# Nanobody design against an Acinetobacter surface-adhesin E family protein

The target is a surface-adhesin E family protein from Acinetobacter, possibly a single domain of it.

Target sequence: MNFKNVLILSICGLISTNSFSESNWELIGKNEVGVYYEIKPDSISSINQSYPRATHKAWIKSVVVEDKIQDGLAVGDYNLSLMYFDCENNTLGVKSSTNYVKQKNGTVKNILLTSYLSSMFDVIPGSIGNVVYDRVCN

The binder is a 118-residue nanobody (VHH).

Starting sequence: QVQLVESGGGLVQAGGSLRLSCAASGSISIIDSMGWYRQAPGKERELVAAIILGNGKTYYADSVKGRFTISRDNAKNTVYLQMNSLKPEDTAVYYCAAERLLPLTFYWGQGTQVTVSS

The two are predicted to dock like this:
Amino acid sequence: MNFKNVLILSICGLISTNSFSESNWELIGKNEVGVYYEIKPDSISSINQSYPRATHKAWIKSVVVEDKIQDGLAVGDYNLSLMYFDCENNTLGVKSSTNYVKQKNGTVKNILLTSYLSSMFDVIPGSIGNVVYDRVCN
Amino acid sequence: QVQLVESGGGLVQAGGSLRLSCAASGSISIIDSMGWYRQAPGKERELVAAIILGNGKTYYADSVKGRFTISRDNAKNTVYLQMNSLKPEDTAVYYCAAERLLPLTFYWGQGTQVTVSS
């Protein structure tokens, strides 16, 4: 199966740009309820945002791999989130988040959950958020 | 969607105890961890205690370690914060939070006031 067909395409256009980066989602964690977390390493970038303070951003993909979730998502559905990180103060937040849900007719429905960063939250030691933060900041 | 409902706050004298409860409902299978944050007037919200639901591992802020205990009811999606040896500096609004896995974000309760009088 071609990586292009799965689509990273849900990041519309940017992923269509090329080349080596189309296949570079990196698995960084999994939970006990059947969700895998991936980061796009070439999306990790420094930023200089003052309010709320953030030092880095990155795209995070969450993929349902077991049918244990009760929020209307099924196996193969996924989320793409643009996350912001403050590597100096051990916090993270979500700037943009969209669910991608396969419909019975074969199309994918995009469900925007948020499109602005409202706050940053302390990383909880041992959580999935901790794993993501460490990959970006350490 | 996840809904969090706190209870158990109130007024207590220094040295006393309170037990906070947080009941989660809705799409609860997507919750990775639950915890308690607090916010005193004019201060930022701070993490007080947390529990990872999958393995039961706990975290405590240094300021409450040895005095507060977080626990969960395995039969219900409820976490508790037992607060002993309360001090006036523990006065704050206490918020239950849950770390959702999809997307990786937080849900918050309405908050419950804890007031510790000297």
């Amino acid at each position: 199966m071609n990586f292009k067909n799965v689509l990273i395409l849900s990041i519309c256009g940017l992923i269509s740009t090329n080349s080596f980066s189309e296949s570079n989602w990196e698995l960084i964690g999994k939970n006990e309820v059947g969700v895998y977390y991936e980061i796009k390493p070439d999306s990790i970038s420094s930023i200089n945002q003052s309010y709320p303070r953030a030092t880095h951003k990155a795209w995070i993909k969450s993929v349902v791999v077991e049918d244990k979730i009760q929020d209307g998502l099924a196996v193969g559905d996924y989320n793409l989130s643009l996350m912001y990180f403050d590597c100096e103060n051990n916090t993270l937040g979500v700037k943009s988040s969209t669910n991608y849900v396969k419909q019975k007719n074969g199309t994918v429905k995009n469900i925007l959950l948020t499109s602005y960063l409202s706050s940053m939250f302390d990383v909880i030691p041992g959580s999935i958020g901790n794993v993501v933060y460490d990959r970006v900041c350490n | 969607q996840v809904q969090l409902v706190e209870s158990g706050g109130g007024l207590v004298q220094a040295g006393g105890s309170l037990r906070l409860s947080c009941a989660a409902s809705g799409s609860i299978s997507i919750i990775d961890s639950m915890g308690w944050y607090r916010q005193a007037p004019g201060k930022e919200r701070e993490l007080v205690a947390a529990i990872i639901l999958g393995n039961g591992k706990t975290y405590y802020a240094d300021s409450v370690k040895g005095r507060f205990t977080i626990s969960r009811d395995n039969a219900k999606n409820t976490v508790y914060l037992q607060m002993n040896s309360l001090k006036p500096e523990d006065t704050a609004v206490y918020y239950c939070a849950a770390e959702r896995l999809l997307p990786l974000t937080f849900y918050w309760g309405q908050g419950t006031q804890v007031t510790v009088s000297s």

The site on the target takes in a strand surface (including Val35, Tyr37, Ser62, Asn79, Met83 and Val94), loops around Glu32 and Asp71, and the Phe121–Ser127 loop, which leads into a helix at Ile128. Numbering is sequential along each chain and follows no antibody scheme.

All structures and binding outcomes here come from a prediction model, not from measurement. Each mutant is built on, and compared with, the parent, meaning the best design up to that point. Replacements are always in the binder.

## 1. Leu101→Lys and Leu102→Thr

This pair of CDR3 replacements is predicted to improve binding. Leu101 lies against the target's Asn31, Tyr37 and Ile128, whereas Lys101 rests on target Val33 and keeps the backbone hydrogen bond to target Tyr37. Thr102 only grazes the strands, giving up the leucine's packing against target Ser62, Leu73 and Asn79. Meanwhile, binder Leu104 gains contact with target Tyr37, and binder Thr105 with target Val94. The loop may settle better as a whole, though neither replacement can be credited alone. This mutant becomes the parent.

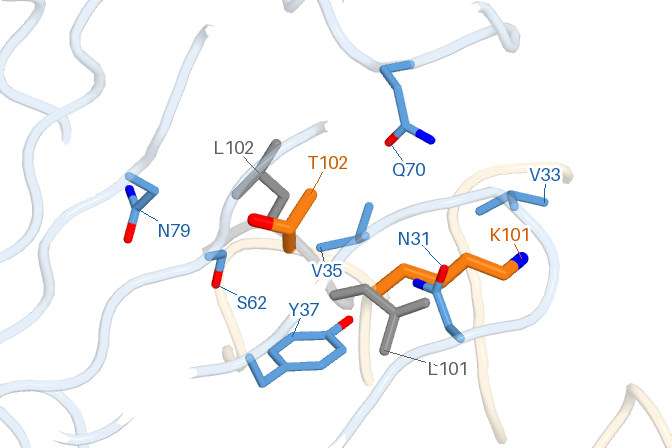
Leu101→Lys and Leu102→Thr near target Val33, Tyr37, Ser62 and Asn79, with old side chains gray, new ones orange and target residues blue. Throughout, dashed lines are the polar contacts of just the one model drawn; only those that persist from model to model count as bonds in the text.

## 2. Glu99→Ser

Predicted binding is essentially unchanged by Glu99→Ser. The CDR3 glutamate hydrogen-bonds to target Ser127 and to the backbone of Gly129, near the start of the helix, and the short serine makes no lasting contact. Burying a carboxylate costs favorable interactions with water, which may offset what these bonds provide. The parent keeps Glu99.

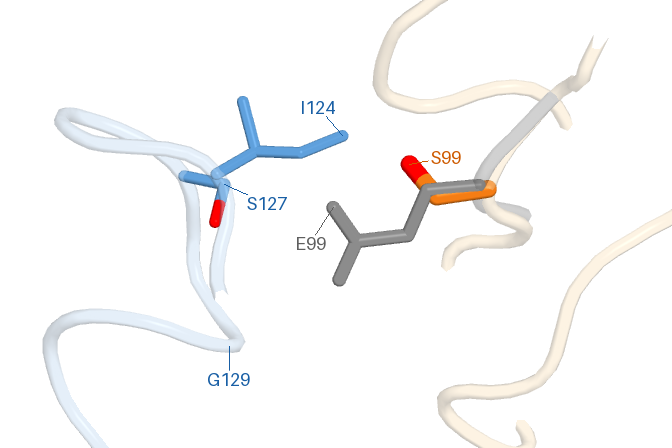
Glu99→Ser with target Ile124, Ser127 and Gly129.

## 3. Arg100→His and Lys101→Phe

With these two CDR3 replacements, the nanobody is a poorer predicted binder. His100 loses the arginine's salt bridge to target Asp71. Phe101 trades target Val33 and the backbone hydrogen bond for a hydrophobic patch of target Tyr37, Met83, Ile128 and Val132. The binder shifts, and its framework Tyr37 and Leu47 lose interactions with target Asp122 and Ile124, respectively. The ring may be gaining its contacts at the expense of the overall fit. Neither replacement is kept.

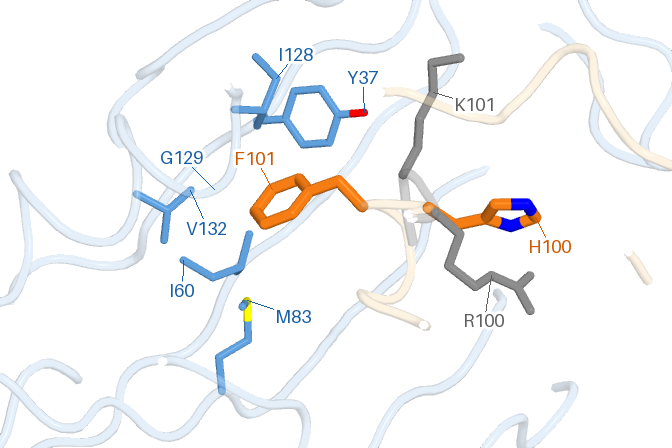
Arg100→His and Lys101→Phe near target Tyr37, Met83, Ile128 and Val132, with the old binder laid onto the new pose.

## 4. Phe106→Ser

Phe106→Ser is predicted to impair binding severely. The CDR3 phenylalanine sits against target Phe121 and Ile124, while serine only brushes Phe121. Framework Tyr37 and Leu47 also lose their hydrogen bonds to target Asp122, and Leu47 leaves Ile124. The ring probably both covers hydrophobic surface and helps seat the target loop against the framework. Phe106 stays.

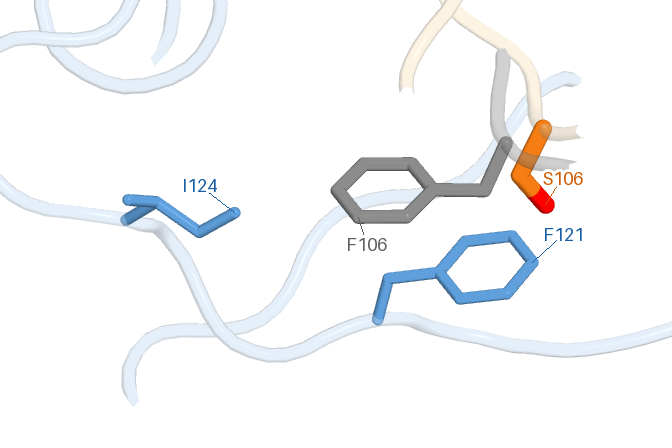
Phe106→Ser with target Phe121 and Ile124.

## 5. Ser33→Ile and Arg100→Trp

This double mutant is a far poorer predicted binder. In the parent, CDR1 Ser33 lightly contacts target Ile124 and Ser127, and Arg100 pairs with target Asp71. The mutant cannot be placed reliably on the target, so there are no new contacts to interpret. Added bulk at either position could be responsible. Both replacements are dropped.

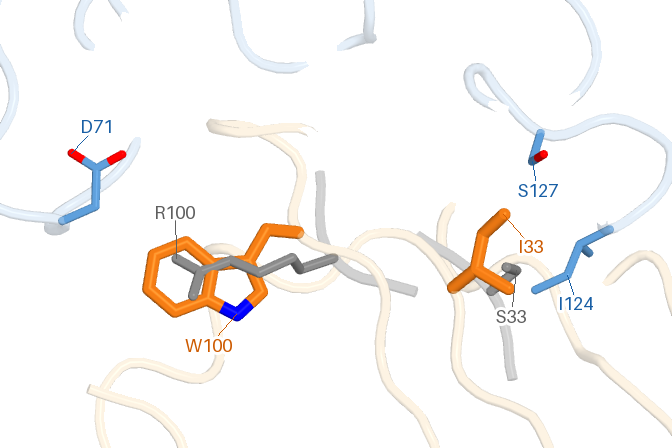
Ser33→Ile and Arg100→Trp with target Asp71, Ile124 and Ser127.

## 6. Glu99→Asp

Shortening Glu99 to aspartate is predicted to impair binding greatly. The parent's hydrogen bonds to target Ser127 and Gly129 give way to a complex too uncertain to read. Since serine is tolerated here, losing those bonds is unlikely to be the whole explanation. Aspartate may keep a charge at the interface without the reach to satisfy it. The parent is retained.

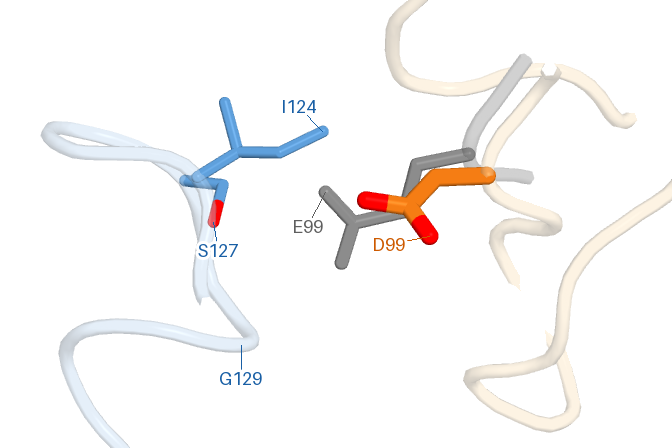
Glu99→Asp with target Ile124, Ser127 and Gly129.

## 7. Pro103→Phe

Pro103→Phe leaves predicted binding about level. The CDR3 proline contacts target Leu113, while the larger ring spreads over target Ser62, Val64, Leu73, Tyr78, Asn79 and Asn99. Binder Thr102 gains a hydrogen bond to target Asp71, but CDR2 Ile52 leaves target Gly126 and Ser127, and binder Thr105 leaves Val94. Gains and losses seem to cancel, and Pro103 remains.

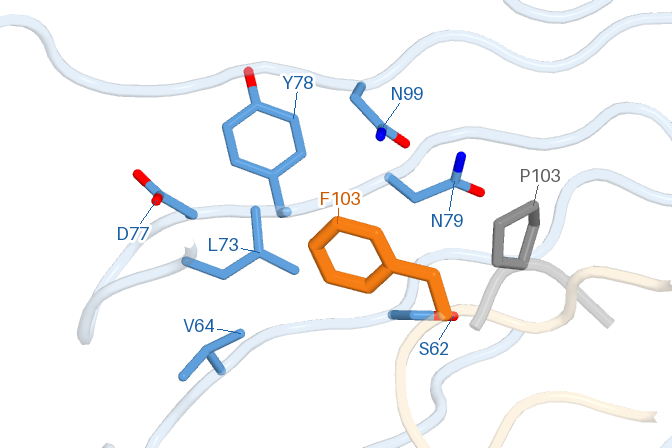
Pro103→Phe with target Ser62, Val64, Leu73, Tyr78, Asn79 and Asn99.

## 8. Tyr59→Arg and Arg100→Phe

Together, these replacements make little difference to predicted binding. In CDR2, Arg59 preserves the tyrosine's contact with target Pro125 and adds a hydrogen bond to the backbone of Val123. Phe100 forfeits the salt bridge to target Asp71 and finds no other partner. Either the bridge matters little or the new interactions compensate for it. The parent is unchanged.

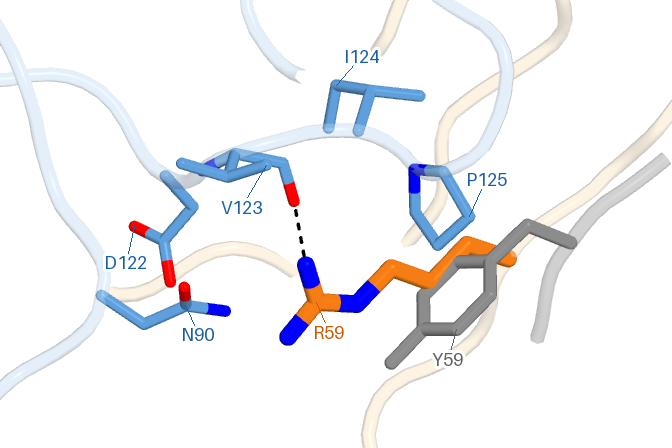
Tyr59→Arg with target Asp122, Val123, Ile124 and Pro125.

## 9. Ile30→Val and Leu104→Val

The mutant with both valines is a comparable predicted binder. In CDR1, Val30 keeps contact with target Asp71 and adds Ile69. In CDR3, Val104 still meets target Tyr37, Met83 and Ile128 but no longer reaches Val132. Binder Phe106 loses target Phe121 as framework Arg45 picks it up. Slightly smaller hydrophobic side chains appear adequate, but they are not adopted.

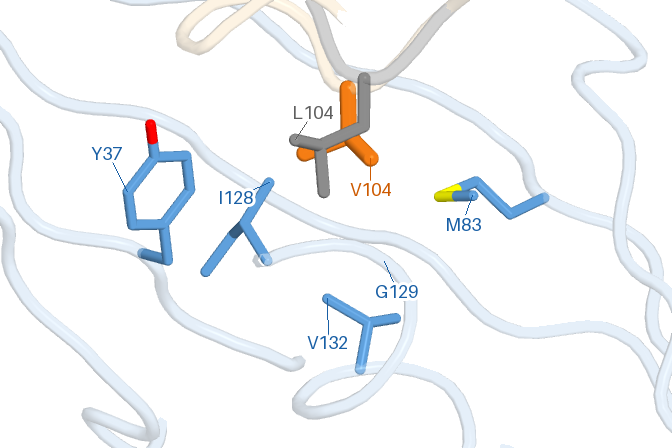
Leu104→Val with target Tyr37, Met83, Ile128 and Val132.

## 10. Lys101→Arg and Thr105→Glu

These CDR3 replacements are predicted to impair binding. Arg101 reproduces the lysine's contact with target Val33 and its backbone bond to target Tyr37. Glu105 abandons the threonine's contact with target Val94 and only skims Thr114, while binder Leu104 loses target Tyr37. A charged side chain may suit the hydrophobic Val94 poorly, although the arginine cannot be excluded as a cause. Neither is carried forward.

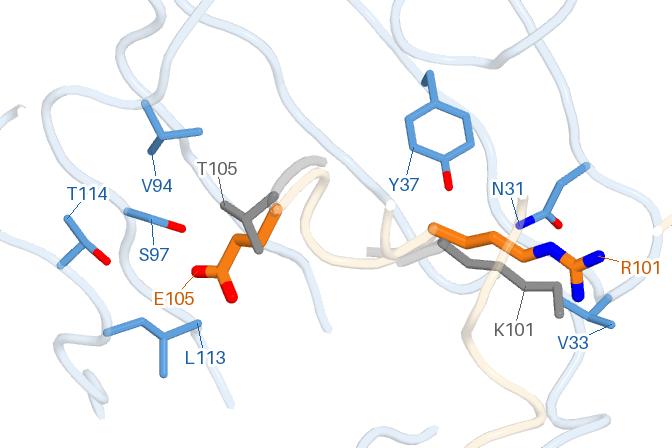
Lys101→Arg and Thr105→Glu with target Val33, Tyr37, Val94 and Thr114.

## 11. Arg100→Tyr and Phe106→Asn

A poorer predicted binder results from this pair. Tyr100 has no persistent target contact to replace the Asp71 salt bridge. Asn106 still meets target Phe121 but not Ile124, and binder Glu99 loses its hydrogen bonds to target Ser127 and Gly129. The result agrees with mutant 4 in suggesting that a small polar residue is a weak substitute for the ring at 106, though position 100 may contribute. The parent stands.

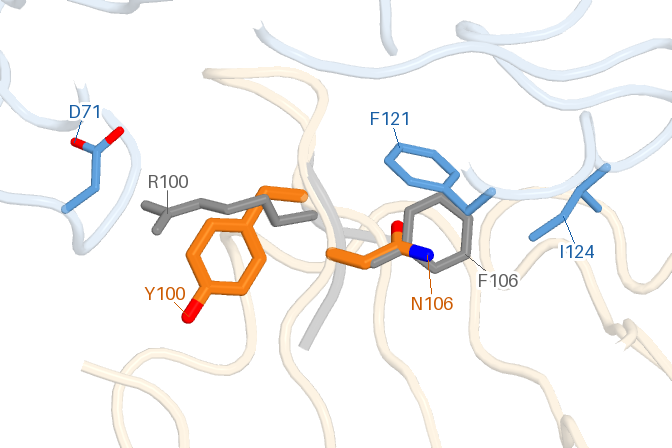
Arg100→Tyr and Phe106→Asn with target Asp71, Phe121 and Ile124.

## 12. Thr102→Val

Thr102→Val is predicted to improve binding. Threonine sits loosely by target Val35, Tyr37, Ser62 and Asn79, whereas valine fits snugly against Val35, Ser62 and Asn79. The two side chains have nearly the same shape, with a methyl in place of the hydroxyl, so the gain probably comes from putting a nonpolar group against the strands. This mutant becomes the parent.

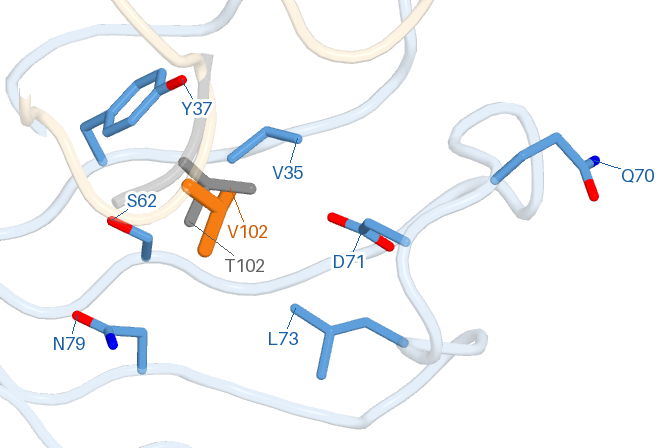
Thr102→Val with target Val35, Tyr37, Ser62 and Asn79.

## 13. Gly54→Ala and Tyr59→Leu

Predicted binding is greatly impaired by these two CDR2 replacements. Gly54 is in marginal contact with target Glu32, and Ala54 is no better engaged with target Val33. Leu59 loses the tyrosine's contact with target Pro125, and framework Tyr37 loses its hydrogen bond and packing with target Asp122. Tyrosine and arginine both reach Pro125, so leucine may be too short, although the alanine's share is unknown. Both are discarded.

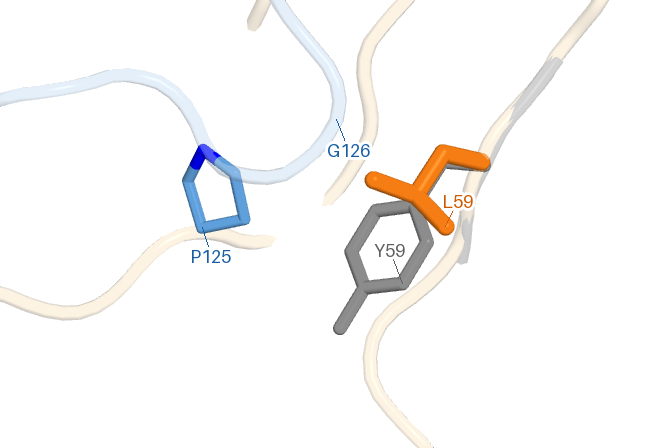
Tyr59→Leu with target Pro125 and Gly126, with the old binder laid onto the new pose.

## 14. Phe106→Tyr

Adding a hydroxyl to the ring at 106 has no appreciable effect on predicted binding. Tyr106 keeps target Phe121 but loses Ile124, and binder Lys101 forms a salt bridge with target Glu32. Set against serine and asparagine, this suggests that ring bulk beside Phe121 matters more than contact with Ile124. The parent keeps Phe106.

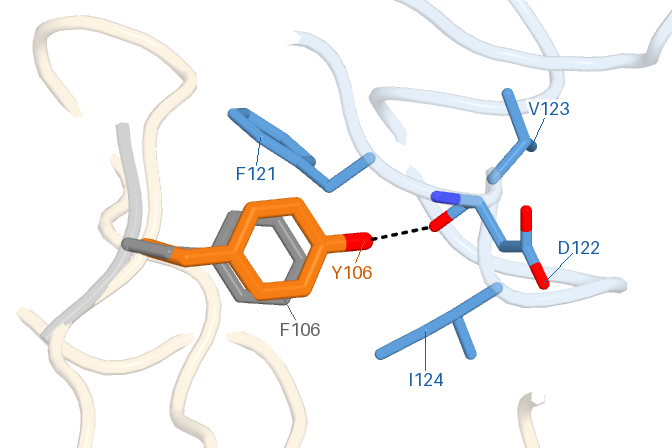
Phe106→Tyr with target Phe121, Asp122, Val123 and Ile124.

## 15. Lys101→Phe and Thr105→Asn

This CDR3 pair gives a much poorer predicted binder. Phe101 keeps the backbone bond to target Tyr37 but exchanges the lysine's contacts with target Val33 and Ile69 for Tyr37, Ile128 and Gly129. Binder Leu104 loses that same Tyr37 and Ile128, as though the ring crowds it out. Asn105 also lets go of target Val94, so either replacement could be at fault. Neither is retained.

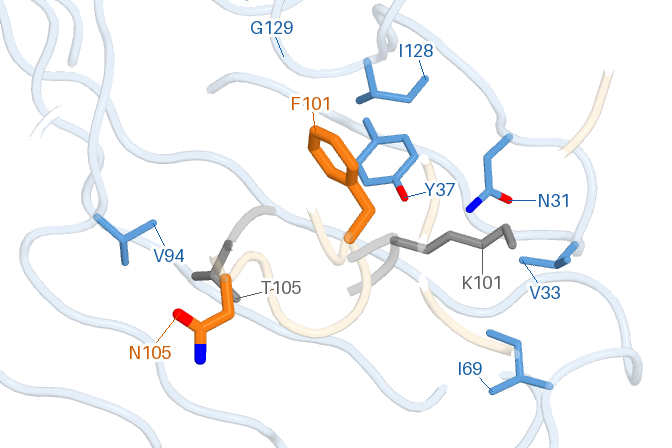
Lys101→Phe and Thr105→Asn with target Val33, Tyr37, Ile69, Val94 and Ile128.

## 16. Gly54→Pro and Phe106→Tyr

The combination is predicted to improve binding greatly. Pro54 lies against target Glu32, which glycine only grazes. Tyr106 contacts target Leu92, Val94 and Phe121, where phenylalanine meets Phe121 and Ile124. Binder Asp32, Ser33 and Tyr37 gain packing with target Ile128, Ile124 and Phe121, respectively. Binder Lys101 leaves target Val33, and Val102 leaves Ser62 and Asn79.

Tyr106 alone makes no difference on this parent (mutant 14), so the gain appears to need Pro54, by itself or together with the tyrosine. Proline restricts the backbone and may hold CDR2 in a favorable shape. Both replacements are kept.

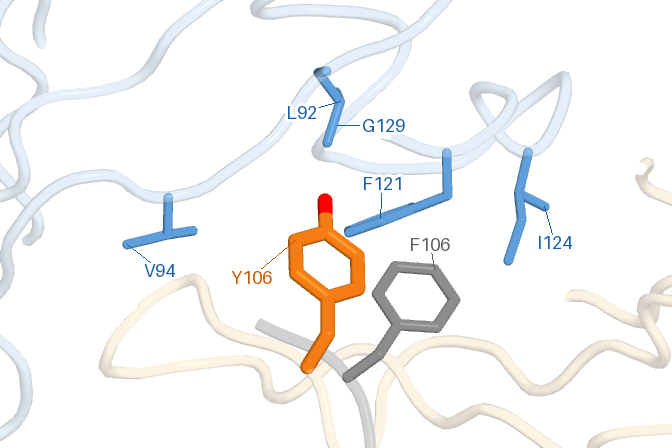
Phe106→Tyr with target Leu92, Val94, Phe121 and Ile124.

## Final design

Mutant 16 is the best design overall, with a confidently modelled interface and far better predicted binding than the start. It carries Gly54→Pro, Leu101→Lys, Leu102→Val and Phe106→Tyr.

Final sequence: QVQLVESGGGLVQAGGSLRLSCAASGSISIIDSMGWYRQAPGKERELVAAIILPNGKTYYADSVKGRFTISRDNAKNTVYLQMNSLKPEDTAVYYCAAERKVPLTYYWGQGTQVTVSS

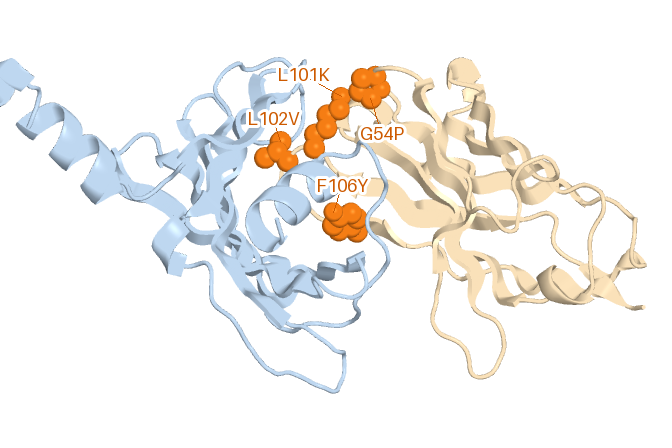
The whole final complex, with the target pale blue, the binder pale orange and side chains that differ from the start as orange spheres.

## What the target wants from a binder

The predictions favor a binder that holds the target's Phe121–Ser127 loop while laying CDR3 across the strands. On the loop side, they favor an aromatic ring at binder position 106 beside target Phe121, supported by framework Tyr37, Leu47 and Trp108. Position 59 appears to need a side chain that reaches target Pro125, such as tyrosine or arginine. Proline at 54, against target Glu32, is favored in combination with Tyr106.

Within CDR3, the predictions favor valine over threonine at 102 and an aliphatic residue at 104 against target Met83 and Ile128. Lysine suits 101, where it finally pairs with target Glu32 and keeps the backbone bond to target Tyr37. Position 99 accepts glutamate or serine, and 103 accepts proline or phenylalanine. Replacing Arg100 never yields a predicted gain, though its salt bridge to target Asp71 is absent from the final model.

The clearest things to avoid are Asp99 and Ser106, each predicted to be very damaging alone. Phe101, Asn106, Glu105, Asn105, Ala54 with Leu59, and Ile33 with Trp100 are also disfavored, but only on evidence from double mutants.